The target is ALG13 from Bacillota, a subunit of a UDP-N-acetylglucosamine transferase; the chain shown may be just one domain of the protein. Its binding site spans several helices and nearby loops, and the binder is a three-helix miniprotein of 87 residues.

Target sequence: MIFVTLGSQKFQFNRILKEIDYLIEKNVIQEKVFAQIGASTYSPKLYEYKNFLNQNEFNQIMNQSSLVITHAGTGAIITALKSHKKVIAIPRLCKYNEHVDDHQLQILEVFTSQNYIYGITDIKKLEEALIAIKKKNFCEFKSNNLKFLEDLEKELL

Starting binder: SKYKRAFTKIYNKLQRQKKMLQKKYRENDNPRYHSAVDQLVKIIDDAKRETAAAYNAVADKTDDELDDIVENLESKVQDLMLLLMLL

The binder's first helix lies against the target's C-terminal helix, where the hydrophobic Phe148, Leu152 and Leu156 sit beside the acidic Asp151 and Glu155. Its second helix follows a more polar stretch of the target, from Gln106 to Gln114. Its third runs from target Lys10 and Asp101, past Thr74, to an aromatic patch formed by Phe111, Tyr116 and Phe141. Nothing here is measured in a laboratory: structures and outcomes alike are computed predictions.

## Round 1: positions 43 and 76

Should Ile43→Tyr and Lys76→Tyr be adopted, the target is predicted to be held about as tightly as by the starting design. On the second helix, Tyr43 keeps isoleucine's contact with target Gln106 and also reaches Val110. On the third, Tyr76 still rests against target His103, but trades lysine's salt bridge with Asp101 for a hydrogen bond to Gln106. Nearby, binder Glu50 gains a hydrogen bond to target His103, while binder Asp46 loses its bond to Gln106. Gains and losses may cancel, and neither substitution is kept.

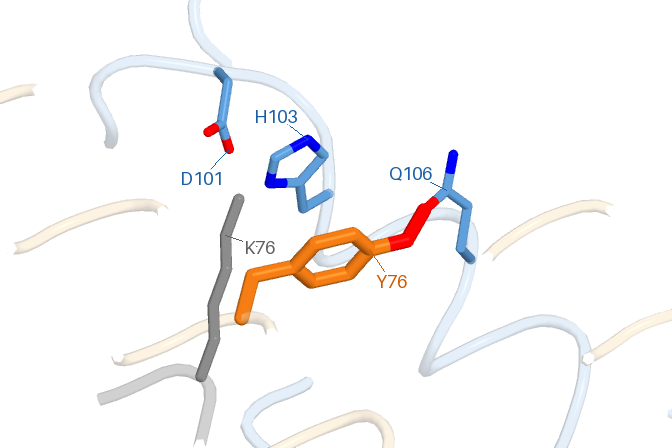
Lys76→Tyr, with the old side chain in gray, the new one in orange, and target Asp101, His103 and Gln106 in blue. Throughout, dashed lines are the polar contacts of just the one model drawn; the discussion ignores those that don't recur across predictions.

## Round 2: position 39

As for Gln39→Asn, the binder is predicted to end up binding far worse. Gln39, on the second helix, lies against target Val110 and hydrogen-bonds to Ser113 and Gln114. Asparagine carries the same amide on a chain one carbon shorter, so it may fall short of these partners. The variant cannot be placed reliably on the target to check this, and Gln39 stays.

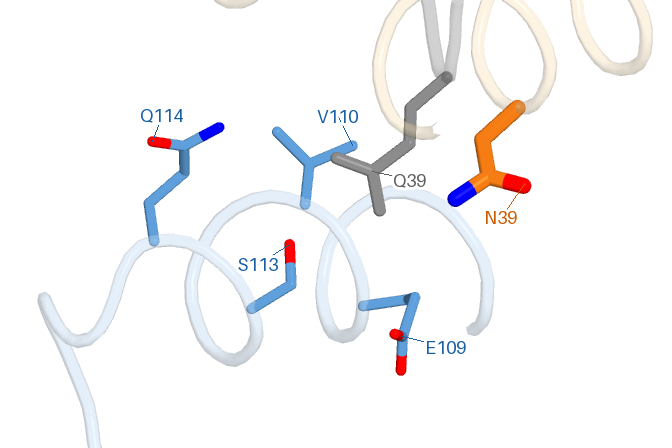
Gln39→Asn beside target Val110, Ser113 and Gln114.

## Round 3: position 79

Relative to the best design so far, still the starting one, Asp79→Asn is predicted to strongly disfavor complex formation. Asp79 sits on the third helix against target Thr74; the variant has no dependable modelled arrangement. Asparagine is nearly the same size but neutral, which suggests that the carboxylate itself matters. The substitution is dropped.

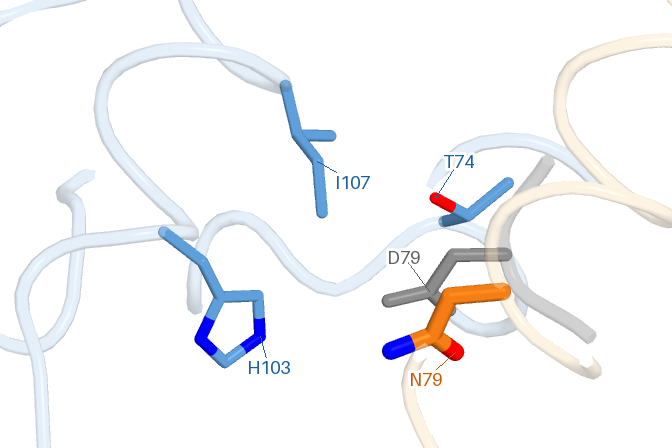
Asp79→Asn with target Thr74, His103 and Ile107.

## Round 4: position 79

The computed binding call for Asp79→Met is a large loss. A flexible, hydrophobic methionine could in principle lean on the methyl group of target Thr74, but no trustworthy complex emerges. Nonpolar surface seems a poor replacement for the acid, which stays.

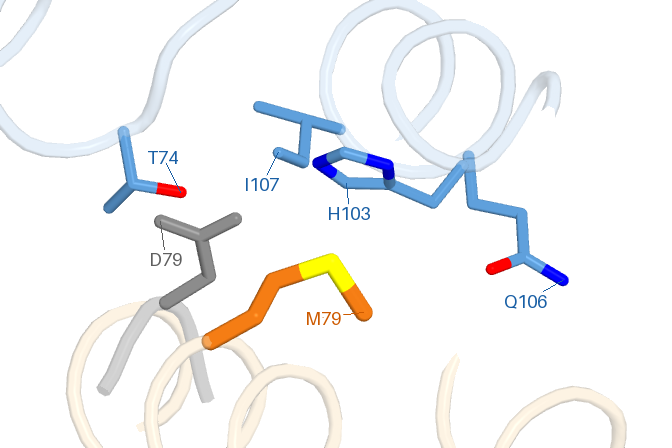
Asp79→Met among target Thr74, His103, Gln106 and Ile107.

## Round 5: positions 43 and 79

Should Ile43→Ser and Asp79→Leu be adopted, the target is expected to be held far more weakly. Serine shrinks the side chain covering target Gln106, and leucine removes the charge beside target Thr74. The new contacts are uncertain, and neither substitution is kept. Earlier rounds make position 79 the likelier cause, but the two effects cannot be separated.

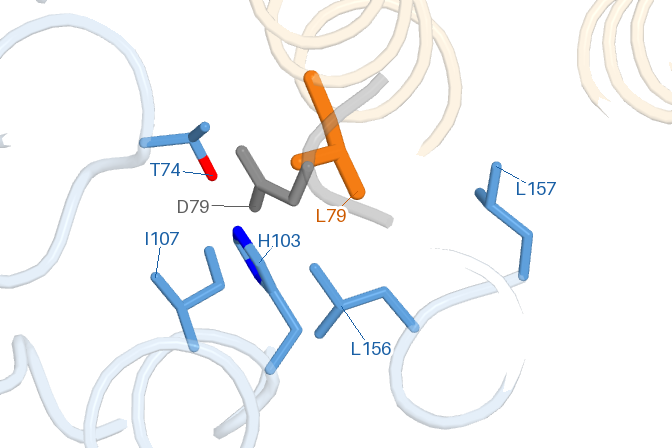
Asp79→Leu with target residues including Thr74, His103 and Ile107.

## Round 6: position 24

As for Lys24→Phe, the binder ends up with far better predicted binding. Lys24, on the first helix, lies against target Phe148, a hydrophobic neighbor that plausibly suits an uncharged side chain better. Yet Phe24 makes no consistent target contact in this model, and binder Arg32 loses its hydrogen bond to the backbone of target Gln114, so the contacts do not explain the gain. This variant becomes the best design so far.

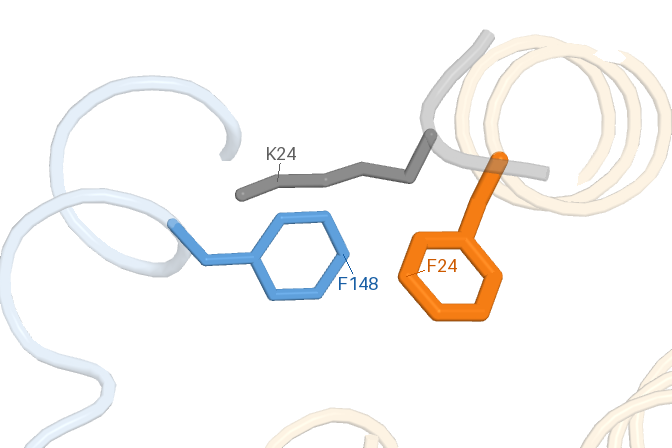
Lys24→Phe beside target Phe148.

## Round 7: position 20

Relative to the best design so far, Met20→Lys is predicted to disfavor complex formation. Met20, a helical turn from binder Phe24, spreads across target Phe148, Asp151, Leu152 and Glu155. Lysine keeps only the contacts with Leu152 and Glu155, and forms no salt bridge despite the nearby acids. Hydrophobic coverage appears more useful here than a complementary charge, and Met20 stays.

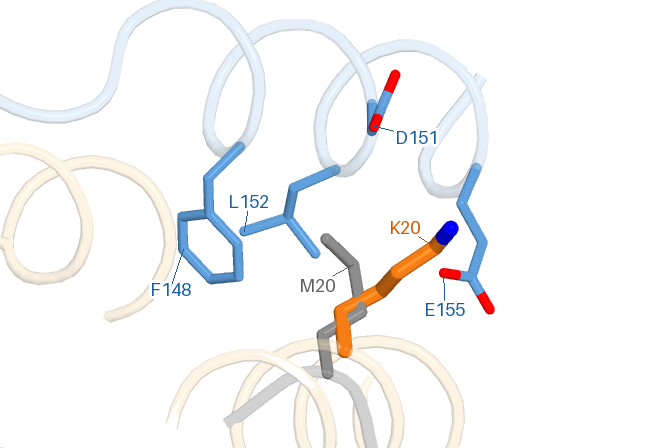
Met20→Lys facing target Phe148, Asp151, Leu152 and Glu155.

## Round 8: position 79

The predicted binding call for Asp79→Gln is a large loss. In the best design so far, Asp79 hydrogen-bonds to target Thr74 and His103; with glutamine, the binder's placement becomes uncertain. A short, charged hydrogen-bond acceptor seems to be needed, which would account for asparagine, methionine and leucine as well. Aspartate is retained.

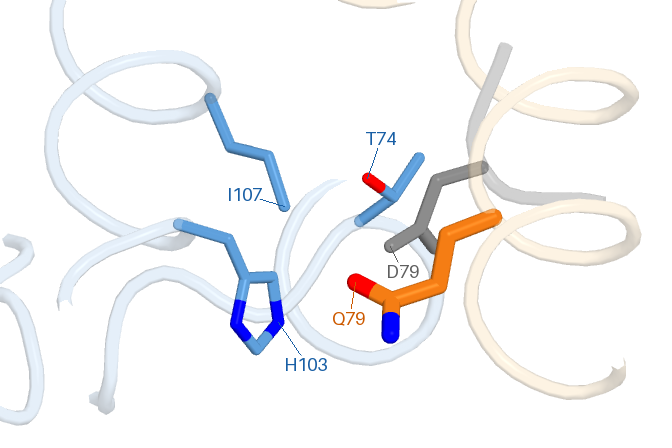
Asp79→Gln near target Thr74, His103 and Ile107.

## Round 9: positions 20 and 36

Should Met20→Leu and Ala36→Ile be adopted, the target is predicted to be held far more tightly. Leu20 still covers target Phe148, Asp151 and Leu152, but leaves Glu155. On the second helix, Ile36 keeps alanine's contact with target Gln114 and extends to Val110, perhaps filling space that a methyl group leaves empty. Hydrogen bonds also appear from binder Tyr33 to target Asn145, and from binder Ser35 and Gln39 to target Gln114. Both substitutions are carried forward, though this round alone cannot divide the credit.

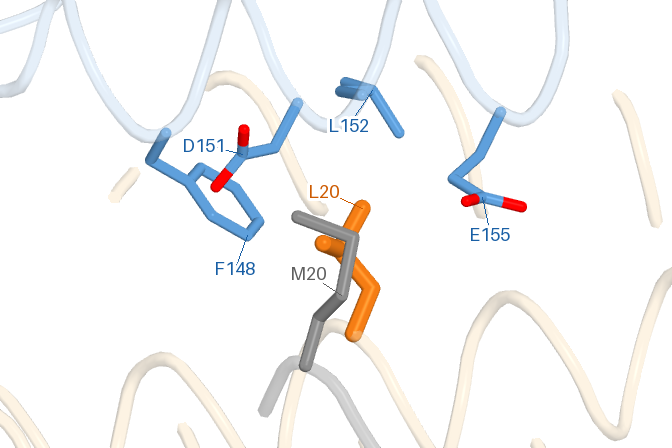
Met20→Leu against target Phe148, Asp151, Leu152 and Glu155.

## Round 10: position 46

As for Asp46→Lys, the binder is expected to bind about as well as before. Asp46, on the second helix, hydrogen-bonds to target Gln106, which lysine only grazes. Binder Arg32 gains contacts with target Gln114, Tyr116 and Cys139, while some packing against target Val110 and Leu152 disappears. Unlike Asp79, this acid seems dispensable, but the substitution brings no advantage and is left out.

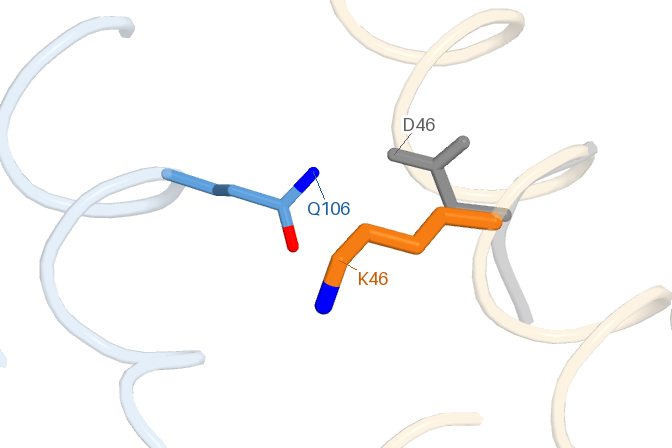
Asp46→Lys beside target Gln106.

## Round 11: position 20

Relative to the best design so far, Leu20→Met seems to leave predicted complex formation unaffected. Methionine keeps leucine's contacts and regains target Glu155. Because this reversal leaves Ile36 in place, it points to Ala36→Ile as the main source of the gain in round 9. Leu20 stays.

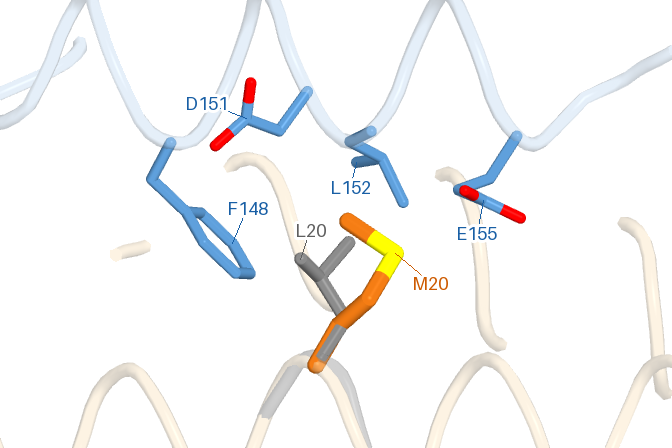
Leu20→Met with target Phe148, Asp151, Leu152 and Glu155.

## Round 12: position 35

The computed binding call for Ser35→Asn is essentially no change. Ser35, on the second helix, hydrogen-bonds to target Gln114, whereas asparagine merely brushes Ser113 and Gln114. Binder Gln39 exchanges its bond to target Gln114 for one to the backbone of Glu109, and binder Met85 loses touch with target Leu149. The polar network seems able to rearrange at little cost. Ser35 is retained.

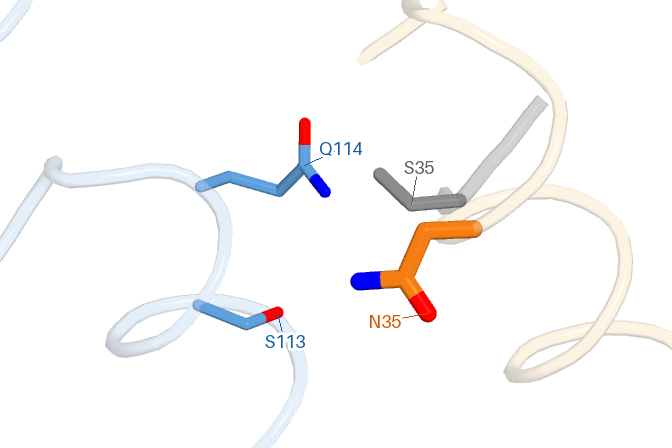
Ser35→Asn near target Ser113 and Gln114.

## Round 13: position 81

Should Met81→Ile be adopted, the modelled hold on the target remains about equally tight. This third-helix side chain shifts from target Leu152 to Leu156. Swapping one leucine partner for another is plausibly an even trade, and Met81 stays.

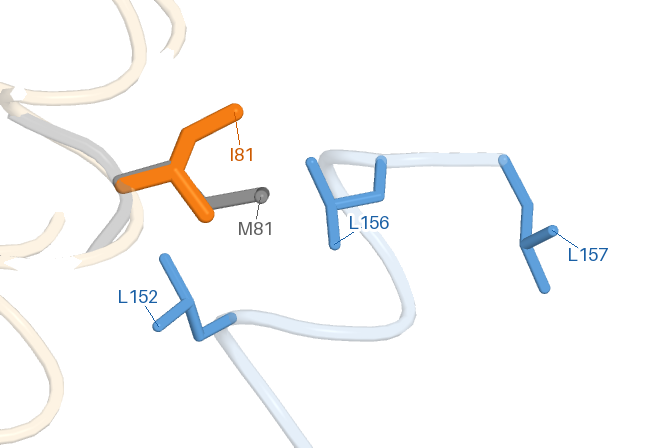
Met81→Ile alongside target Leu152, Leu156 and Leu157.

## Round 14: positions 36 and 85

As for Ile36→Leu with Met85→Tyr, predicted binding ends up much as before. Leu36 touches target Gln114 but no longer Val110. Tyr85, near the end of the third helix, keeps methionine's contact with target Leu149 and adds Leu152. Both substitutions may be harmless, since each preserves bulk, or their effects may offset each other. Neither is carried forward.

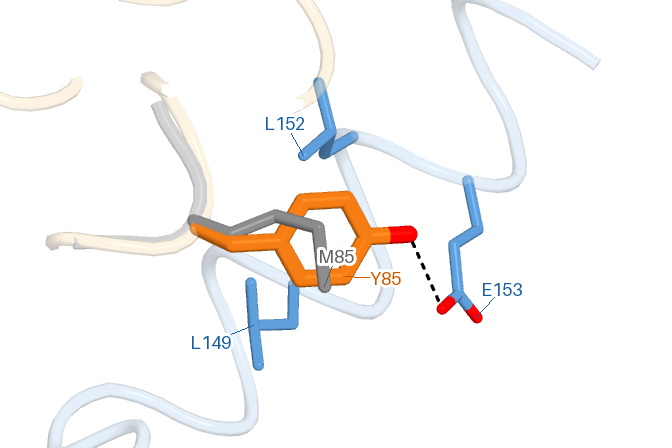
Met85→Tyr with target Leu149, Leu152 and Glu153.

## Round 15: position 24

Relative to the best design so far, Phe24→Leu is predicted to make little difference to complex formation. By now Phe24 rests against target Asn145 and Phe148, whereas leucine finds no lasting partner. Losses elsewhere include the bond from binder Tyr33 to target Asn145, while gains include binder Met85 reaching target Ile78 and Phe141. Phe24 stays, but the tie suggests that the benefit in round 6 comes from replacing lysine with a hydrophobic residue, aromatic or not.

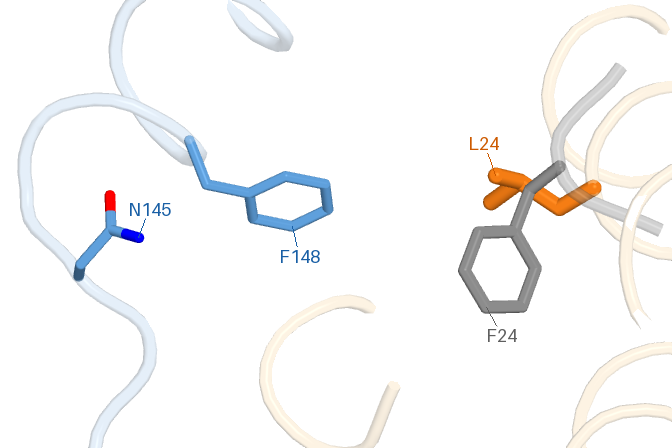
Phe24→Leu beside target Asn145 and Phe148.

## Round 16: position 85

The predicted binding call for Met85→Phe is no appreciable change. The ring lies against target Leu149, as methionine does. Binder Arg32 gains hydrogen bonds to target Tyr116 and the Gln114 backbone, while binder Leu20, Ile36 and Met81 each lose some packing. Together with round 14, this suggests that position 85 accepts various large, mostly nonpolar side chains. Met85 remains.

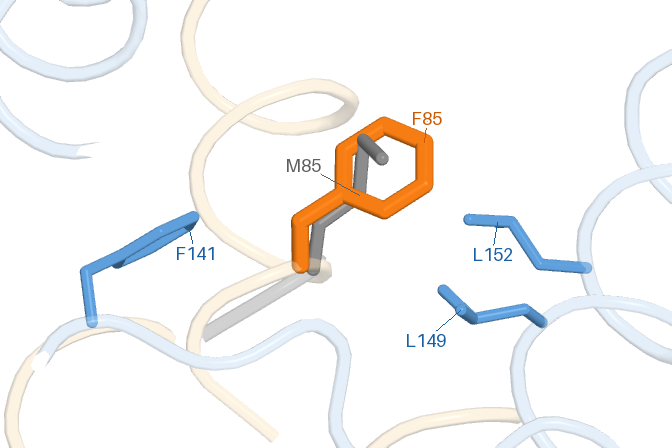
Met85→Phe among target Phe141, Leu149 and Leu152.

## Round 17: position 84

Should Leu84→Ala be adopted, the target is predicted to be held more tightly. Leu84, on the third helix, presses against target Phe148 and Leu152, which alanine hardly reaches. However, binder Lys13, Gln17 and Leu21 now meet target Leu156, Leu152 and Phe148, respectively. The smaller side chain may let the target's C-terminal helix settle against the binder's first helix. That apparently outweighs lost contacts with target Asp151 and Val110, and a lost hydrogen bond from the backbone of binder Leu87 to target Asn145. The substitution is kept.

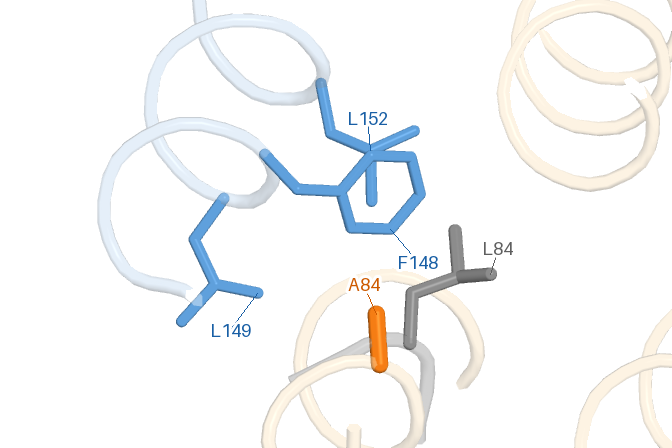
Leu84→Ala facing target Phe148, Leu149 and Leu152.

## The best design overall

The best design combines Met20→Leu, Lys24→Phe, Ala36→Ile and Leu84→Ala. It is predicted to bind far better than the starting design, and its interface is modelled with confidence.

Final binder: SKYKRAFTKIYNKLQRQKKLLQKFYRENDNPRYHSIVDQLVKIIDDAKRETAAAYNAVADKTDDELDDIVENLESKVQDLMLLAMLL

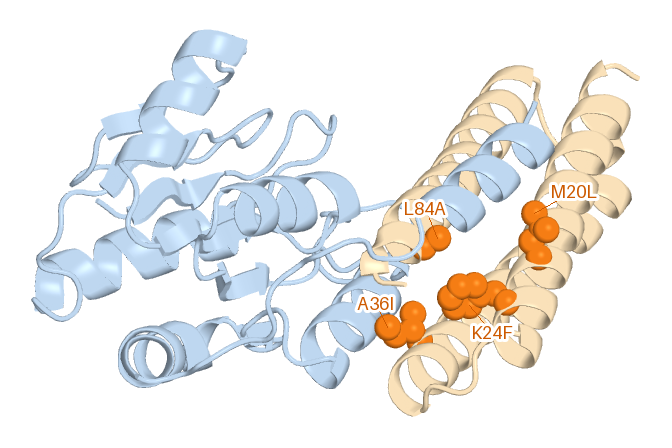
The whole final complex, with the target in pale blue, the binder in pale orange, and side chains that differ from the start as orange spheres.

## What this target wants from a binder

The predictions favor keeping two polar anchors on the binder: Asp79, bonded to target Thr74 and His103, and Gln39, reaching target Ser113 and Gln114. Avoid shortening Gln39 or giving up the acid at position 79, since even asparagine brings a large predicted loss at either place.

Toward the target's C-terminal helix, they favor hydrophobic binder side chains over lysine: leucine or methionine at position 20, and phenylalanine or leucine at 24. The preferred size depends on location. Isoleucine appears better than alanine at binder position 36, beside target Gln114, while alanine does better than leucine at binder position 84, beside target Phe148 and Leu152.

Binder positions 35, 46, 81 and 85 tolerate the substitutions tried, as do 43 and 76 when both become tyrosine. Binder Leu83 and Leu86 cover the aromatic patch around target Phe111, but they are never varied, so the case for hydrophobic side chains there rests on the modelled contacts alone.